The target's only tryptophan sits near the end of its chain, in a proline-rich stretch that also carries histidine and tyrosine. Together these residues offer a binder a broad, mostly nonpolar surface with a few polar handles. Beside them runs a set of strands bearing both charged and greasy side chains. The target is a polymorphic toxin type 30 domain-containing protein from Actinomycetes, and the binder is a nanobody, a single antibody domain that makes contact mainly through three loops, CDR1 to CDR3. All structures and outcomes described here were computed; none was measured.

Target sequence: MRALKPDPNGGAQKGIEYKRKDPETGNTVRLRVHDKDGTAPEGSNAANGDVYRISIGGRYQDEAGNLYHRQVHNPNSPNYNAAAANRTHIPWPSQHPLPY

Starting binder sequence: QVQLVESGGGLAQAGGSLRLSCAASGRTSDILMLAWFRQPPGKEREFVAAGEVDSDKSYYADSVKGRFTISRDNAKNTVYLQMNSLKPEDTAVYYCAAIEFLYGYIGKVYFYWGQGTQVTVSS

Here is the predicted structure of the unmutated complex.
Amino acid sequence: MRALKPDPNGGAQKGIEYKRKDPETGNTVRLRVHDKDGTAPEGSNAANGDVYRISIGGRYQDEAGNLYHRQVHNPNSPNYNAAAANRTHIPWPSQHPLPY
Amino acid sequence: QVQLVESGGGLAQAGGSLRLSCAASGRTSDILMLAWFRQPPGKEREFVAAGEVDSDKSYYADSVKGRFTISRDNAKNTVYLQMNSLKPEDTAVYYCAAIEFLYGYIGKVYFYWGQGTQVTVSS
């Protein structure tokens, strides 16, 4: 586990990252939990509140288990998909305290 | 699917120590972290400490760093919170939590909570 650094450009200011190696697949799995990102698109999950993000082997996952390219968030990439980028920022359950 | 039972709370004087225990049982295969939270009087539940199930790594809230130590006994499936140099502001109900993280087929986070144990630190 490690604390995430504040984004100097106005993005997320607090958060934590957990990383493990999946023993069955060997993939690196990352869970990131962080506060709202002031640089995220207006109306997006990340702009509206606390979110968590999951990556498996460098690909981002939505809540339903769909995997997207590492560049899914990049508007300059052929892999860009704004709806998928939003879904891979999963709202933190409001009934639960933040784990940091 | 996961049951948590805390023990070890009670009354301490400022500067004193207490050790909390949390025994976990049930299905634990997807538990990412075992953690301690606390709820001070009139305040929201707040993070205290967490330990990774699969490693020795731990993480502490700034208010407890250097005073509290989280540890685990894997054979007993039990997590501990050693609380040293107690202060009146440490007075709270302390909750053990198991944080289950599902990935792959779905992406969800679940918490399992103990019933809590009262810690009271007098001046």
């Amino acid at each position: 586990m490690r604390a995430l650094k504040p984004d100097p450009n106005g993005g997320a200011q607090k958060g934590i990252e957990y990383k493990r190696k999946d023993p069955e697949t060997g993939n690196t799995v990352r869970l990131r939990v962080h506060d709202k990102d002031g640089t995220a698109p207006e109306g997006s999950n990340a702009a509206n509140g606390d979110v968590y993000r999951i990556s498996i082997g460098g690909r981002y996952q939505d809540e339903a288990g769909n995997l997207y390219h590492r560049q899914v968030h990049n508007p300059n990439s052929p892999n860009y998909n704004a709806a998928a980028a939003n879904r891979t920022h999963i709202p933190w359950p409001s009934q639960h305290p933040l784990p940091y | 699917q996961v049951q948590l039972v805390e023990s070890g709370g009670g009354l301490a004087q400022a500067g004193g120590s207490l050790r909390l225990s949390c025994a976990a049982s049930g299905r634990t295969s997807d538990i990412l972290m075992l953690a301690w939270f606390r709820q001070p009087p009139g305040k929201e539940r707040e993070f205290v400490a967490a330990g990774e199930v699969d490693s020795d790594k731990s993480y502490y809230a700034d208010s407890v760093k250097g005073r509290f130590t989280i540890s685990r006994d894997n054979a007993k499936n039990t997590v501990y919170l050693q609380m040293n140099s107690l202060k009146p502001e440490d007075t709270a109900v302390y909750y053990c939590a198991a944080i289950e993280f599902l990935y792959g087929y779905i992406g969800k986070v679940y918490f399992y909570w103990g019933q809590g144990t009262q810690v009271t630190v007098s001046s």

Residues are numbered sequentially along each chain, not by an antibody scheme. In the starting model, the binder's F111 lay against the target's W92 and H96, while its framework residues F37, F47 and W113 covered P97, P99 and Y100. In CDR2, D54 formed a salt bridge with the target's R20, and E52 hydrogen-bonded to the backbone of M1. In CDR3, F101 packed on V29, L31 and I54. This was the first working design, and each variant was compared with the working design of its moment.

The first variant carried three swaps: Y59F in CDR2, and Y105H and I106F in CDR3. With them applied, binding was predicted to go down, by a large margin. Y59 had packed on the target's M1, A3, I16 and Y100, whereas F59 kept only M1. Position 105 lost its slight contact near A64 and G65, and F106 gained packing on Q61 and G65. The binder also shifted, and F47 lost P99 and Y100. The shrunken contact around position 59 may have contributed, but the three swaps cannot be separated. The working design stayed as it was.

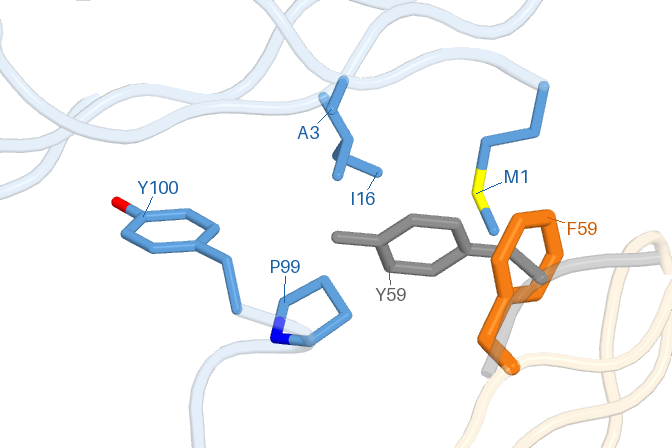
Close-up of Y59F, with the old side chain in gray, the new one in orange and the target's M1, A3, I16, P99 and Y100 in blue. The close-ups each come from a single predicted structure, whose polar contacts are dashed; only those that persist from model to model count as bonds in the text.

The next variant combined K57S in CDR2 with G107Y and V109L in CDR3. The verdict was an improved binder, a plain predicted gain. S57 hydrogen-bonded to the backbone of the target's M1, which K57 had only grazed. G107 had offered backbone hydrogen bonds alone, to Y52 and E63; Y107 hydrogen-bonded to D22 and packed on V29 and I56. L109 exchanged W92 for L31 and I54 while keeping Y52. Larger nonpolar surfaces in CDR3 probably suited this greasy patch, although the gain belongs to the three swaps jointly. All three were carried forward.

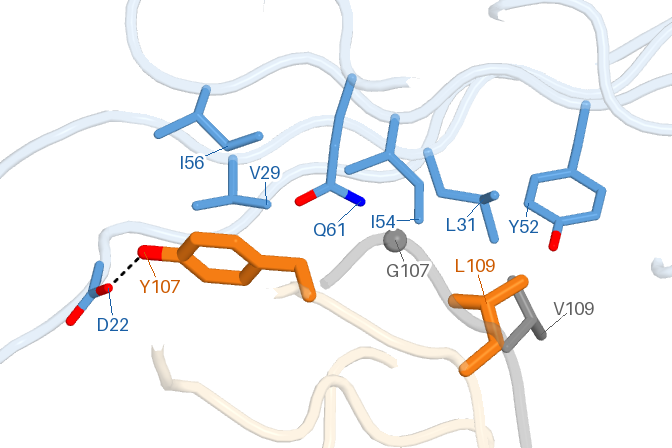
Close-up of G107Y and V109L beside the target's D22, V29, L31, Y52, I54, I56 and Q61.

L32Y in CDR1, E52R in CDR2 and Y103F in CDR3 were then tried together. Predicted affinity following these swaps turned out much lower. Y32 kept the target's Y18 and L31 but lost K19. E52 had hydrogen-bonded to the backbone of M1 and K19; R52 still packed on M1 and Y18 but made neither bond. F103 kept D22 and added R20 and V29. Replacing an acid with a base near K19 and R20 was probably unfavorable, though its share of the loss is unknown. The working design was retained.

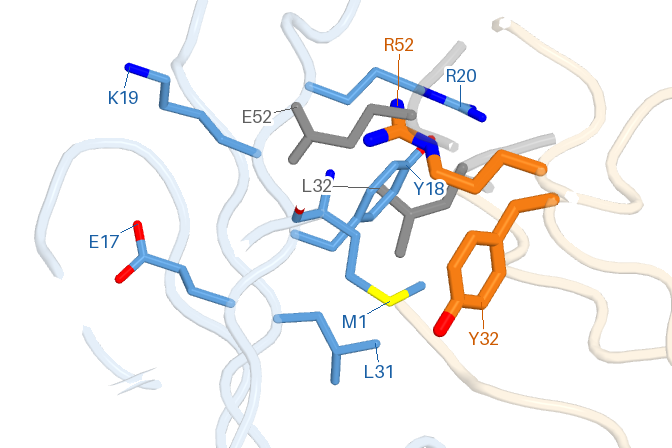
Close-up of L32Y and E52R beside the target's M1, E17, Y18, K19, R20 and L31.

I106Y, in CDR3, was tried alone. The predicted binding call against the target was no change. I106 had packed on the target's A64 and G65, and Y106 held both while adding Q61. The extra contact appears to have been worth little. The swap was not carried forward.

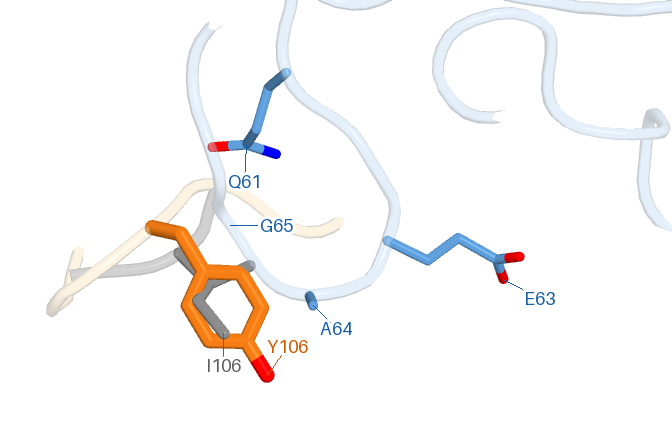
Close-up of I106Y beside the target's Q61, E63, A64 and G65.

Another variant joined S57Y in CDR2 to Y103L and Y107E in CDR3. The model suggested that these swaps left affinity for the target far lower than before. Y57 packed on the target's M1 and R2 and hydrogen-bonded to the backbone of A3 instead of M1. L103 touched R20, D22 and V29. Y107 had hydrogen-bonded to D22, but E107 placed a second negative charge near that acid and lost V29. Repulsion there is a likely contributor, not a proven cause, since three residues changed. The working design did not move.

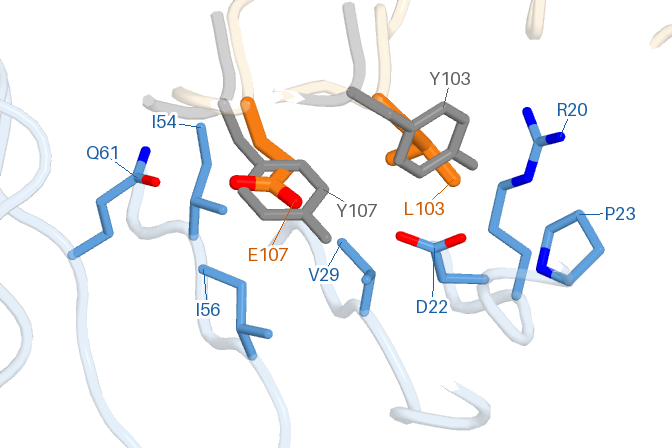
Close-up of Y107E and Y103L beside the target's R20, D22, P23, V29, I54, I56 and Q61.

L32D in CDR1 came next, together with F101Y and F111S in CDR3. With these applied, binding was predicted to go down sharply. The model placed the binder differently: D32 formed a salt bridge with the target's R70, and Y101 packed on R32. S111 made no lasting contact, where F111 had covered W92, P93 and H96. Trading nonpolar side chains for polar ones probably weakened the original fit, but the swaps cannot be ranked. None was kept.

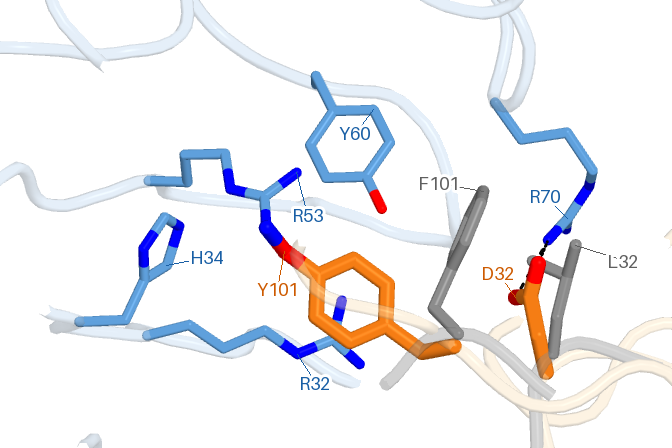
Close-up of F101Y and L32D beside the target's R32, H34, R53, Y60 and R70.

M33I was a single swap in CDR1. The verdict was an improved binder, again a plain predicted gain. Both M33 and I33 packed on the target's Y18. Elsewhere, the binder's W113 gained H96, while Y103 lost D22 and L109 lost I54. These contacts do not clearly explain the gain. I33 entered the working design.

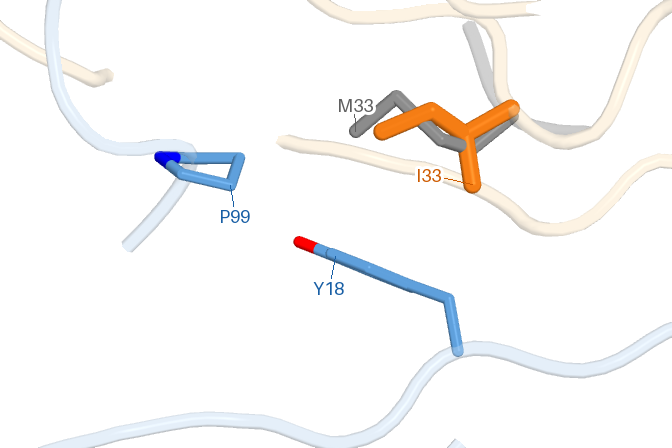
Close-up of M33I beside the target's Y18 and P99.

I106Y was then tested again, now alongside I33. Predicted affinity turned out unchanged. This time Y106 gave up packing on the target's A64 and G65 and sat loosely near E63, and W113 lost H96. That the result matched the earlier one despite different contacts suggests a position of little consequence for this swap. I106 stayed.

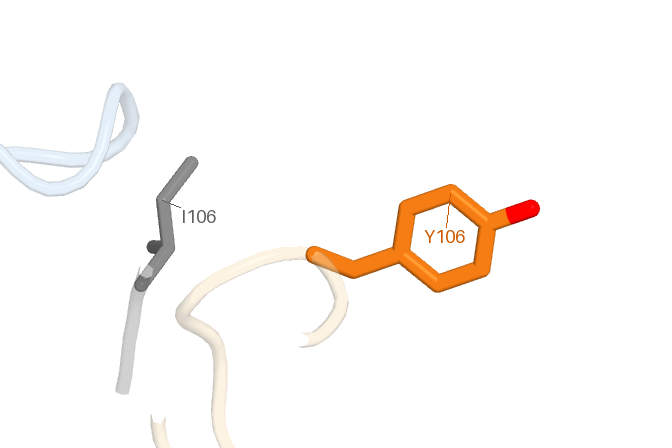
Close-up of I106Y, with no target residue near enough to be drawn.

S58I altered the edge of CDR2. The predicted binding call was no change. Serine and isoleucine alike only brushed the target's M1, so the switch from polar to nonpolar probably had little to act on. S58 remained.

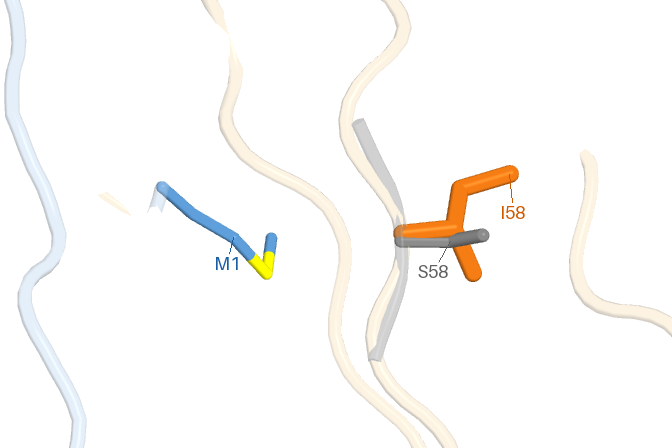
Close-up of S58I beside the target's M1.

A50W, also in CDR2, replaced a very small side chain with a very large one. The model suggested that it left affinity far lower than before. A50 had packed on the target's Y18; W50 packed on M1 and P99 instead. In CDR1, the backbone hydrogen bonds from S29 and I31 to R20 disappeared, as did L32's contact with K19. The indole was probably too bulky for this part of the interface. As the only swap, it can be held responsible for the predicted loss. A50 was kept.

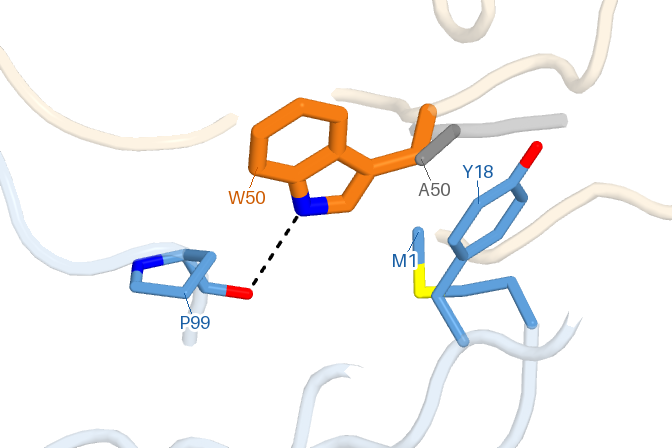
Close-up of A50W beside the target's M1, Y18 and P99.

L32V in CDR1, Y59L in CDR2 and Y103L in CDR3 formed the next set. With them applied, binding was predicted to go down by a large margin. L32 had covered the target's Y18, K19, R20 and L31, but V32 reached only Y18. L59 kept M1, A3 and I16 and added R2, but lost Y100. L103 gained D22. The CDR1 backbone bonds to R20 were lost as well. Valine's smaller size may partly account for the thinner contact at position 32, but the blame remains shared. The working design was unchanged.

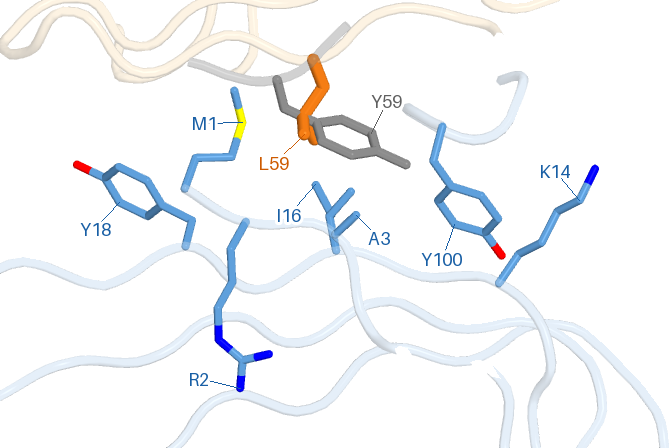
Close-up of Y59L beside the target's M1, R2, A3, K14, I16, Y18 and Y100.

I31R placed a positive charge in CDR1. The verdict was an impaired binder, a plain predicted loss. R31 kept the backbone hydrogen bond to the target's R20, packed on P23 and formed a salt bridge with E24. In exchange, E52 lost Y18, and D54 lost both R20 and the backbone of K21. Adding a base near R20 probably cost more than the new salt bridge returned. I31 was retained.

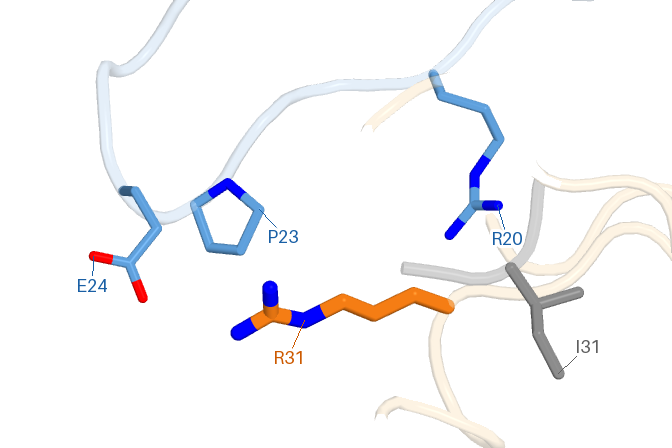
Close-up of I31R beside the target's R20, P23 and E24.

Three CDR2 swaps followed: A50Y, E52I and Y59W. Predicted affinity turned out plainly lower. Y50 packed on the target's P99 and hydrogen-bonded to its backbone, but left Y18. I52 kept only M1, losing the hydrogen bonds E52 had made to the backbone of M1 and K19. W59 made no lasting contact, and the binder shifted. Isoleucine cannot replace glutamate's polar side-chain bonds, which may explain part of the loss. No swap was adopted.

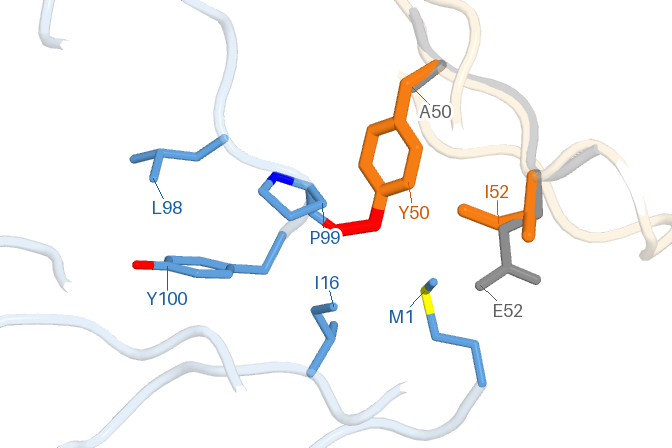
Close-up of E52I and A50Y beside the target's M1, I16, L98, P99 and Y100.

D30E lengthened an acid in CDR1. The predicted binding call was no change. Both side chains lay only loosely near the target's R20, and the preserved negative charge probably made them interchangeable. D30 stayed.

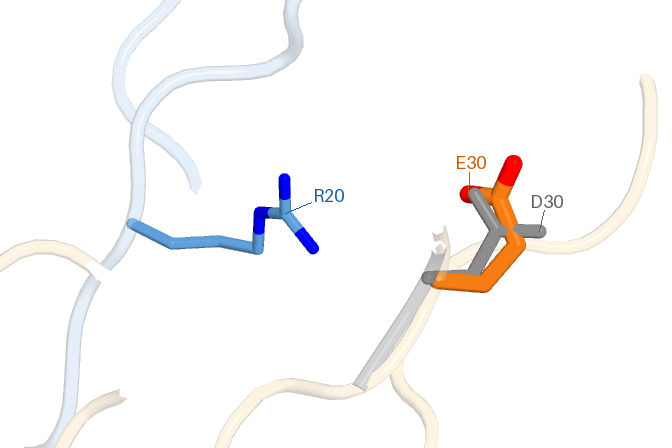
Close-up of D30E beside the target's R20.

F101I reduced a side chain in CDR3. The model suggested that it left affinity plainly higher than before. F101 had packed on the target's V29, R30, L31 and I54; I101 kept V29 and made a backbone hydrogen bond to R20. D30 now formed a salt bridge with R20, though it also lay near the like-charged D22, while D54 gave up its own salt bridge with R20. With losses and gains so mixed, the contacts do not settle why the smaller residue did better. I101 was carried forward.

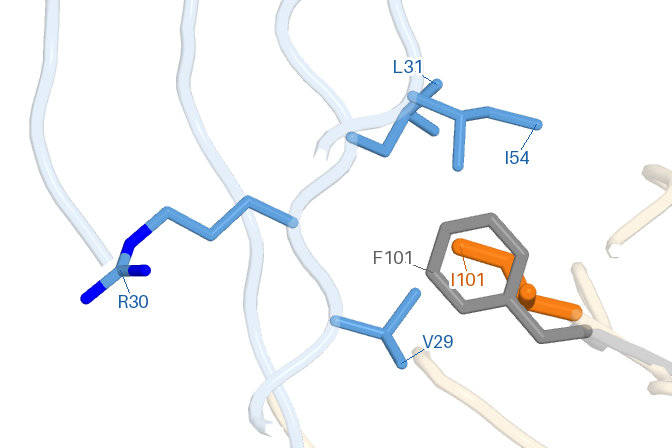
Close-up of F101I beside the target's V29, R30, L31 and I54.

S58E returned to the edge of CDR2. With it applied, binding was predicted to stay flat. Both residues barely met the target's M1, so the added charge probably had little influence. S58 remained.

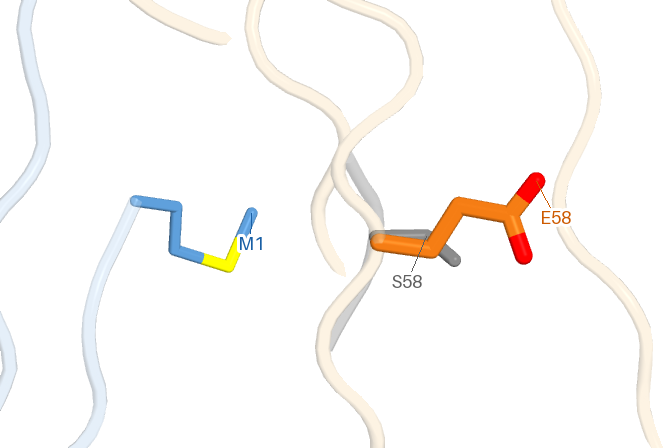
Close-up of S58E beside the target's M1.

D54E lengthened another CDR2 acid. The verdict was an equivalent binder by prediction. E54 preserved packing on the target's R20 and the hydrogen bond to the backbone of K21, and added packing on K21. Keeping the charge probably mattered more than the extra length. D54 was left in place.

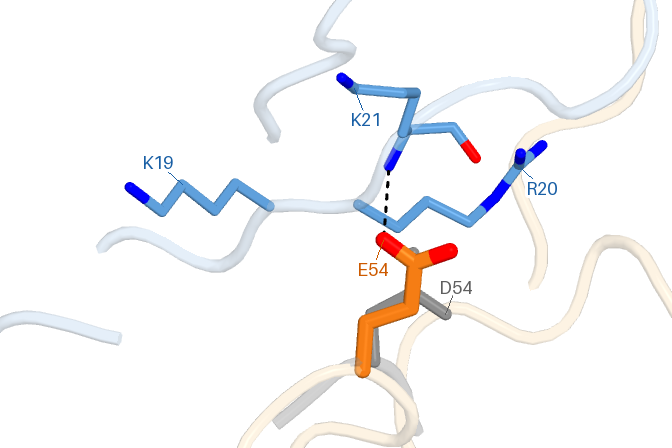
Close-up of D54E beside the target's K19, R20 and K21.

The best design overall was therefore the one completed by F101I. It differed from the start by M33I, K57S, F101I, G107Y and V109L, and its predicted binding was far better.

Final binder sequence: QVQLVESGGGLAQAGGSLRLSCAASGRTSDILILAWFRQPPGKEREFVAAGEVDSDSSYYADSVKGRFTISRDNAKNTVYLQMNSLKPEDTAVYYCAAIEILYGYIYKLYFYWGQGTQVTVSS

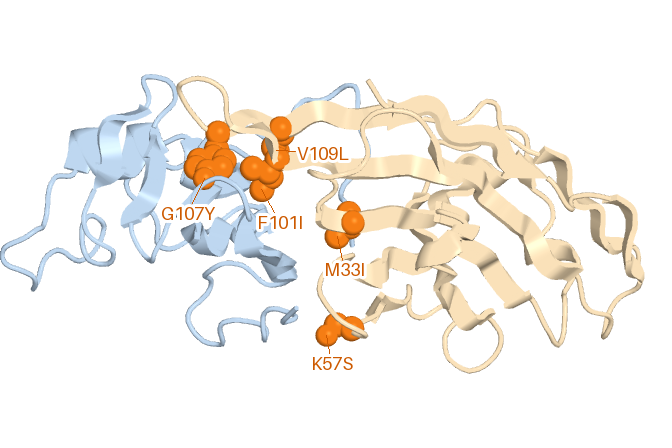
The whole final complex, with the target in pale blue, the binder in pale orange and the side chains that differ from the start as orange spheres.

For this target, the predictions favored a mostly nonpolar binder with a few well-placed acids. Isoleucine did best at positions 33 and 101, each shown by a single swap. Position 50 called for something small: tryptophan alone was strongly unfavorable, and tyrosine appeared in a losing set. Arginine was best avoided at position 31, near the target's R20.

Other lessons were less certain because swaps came together. L32, E52, Y59 and F111 were worth keeping, since every replacement tried there belonged to a losing set. Y107 and L109 arrived with a gain, and glutamate at 107, close to D22, with a large loss. Acids suited positions 30 and 54, facing R20, where aspartate and glutamate scored alike. Positions 58 and 106 tolerated the single swaps tried, and so offered little leverage.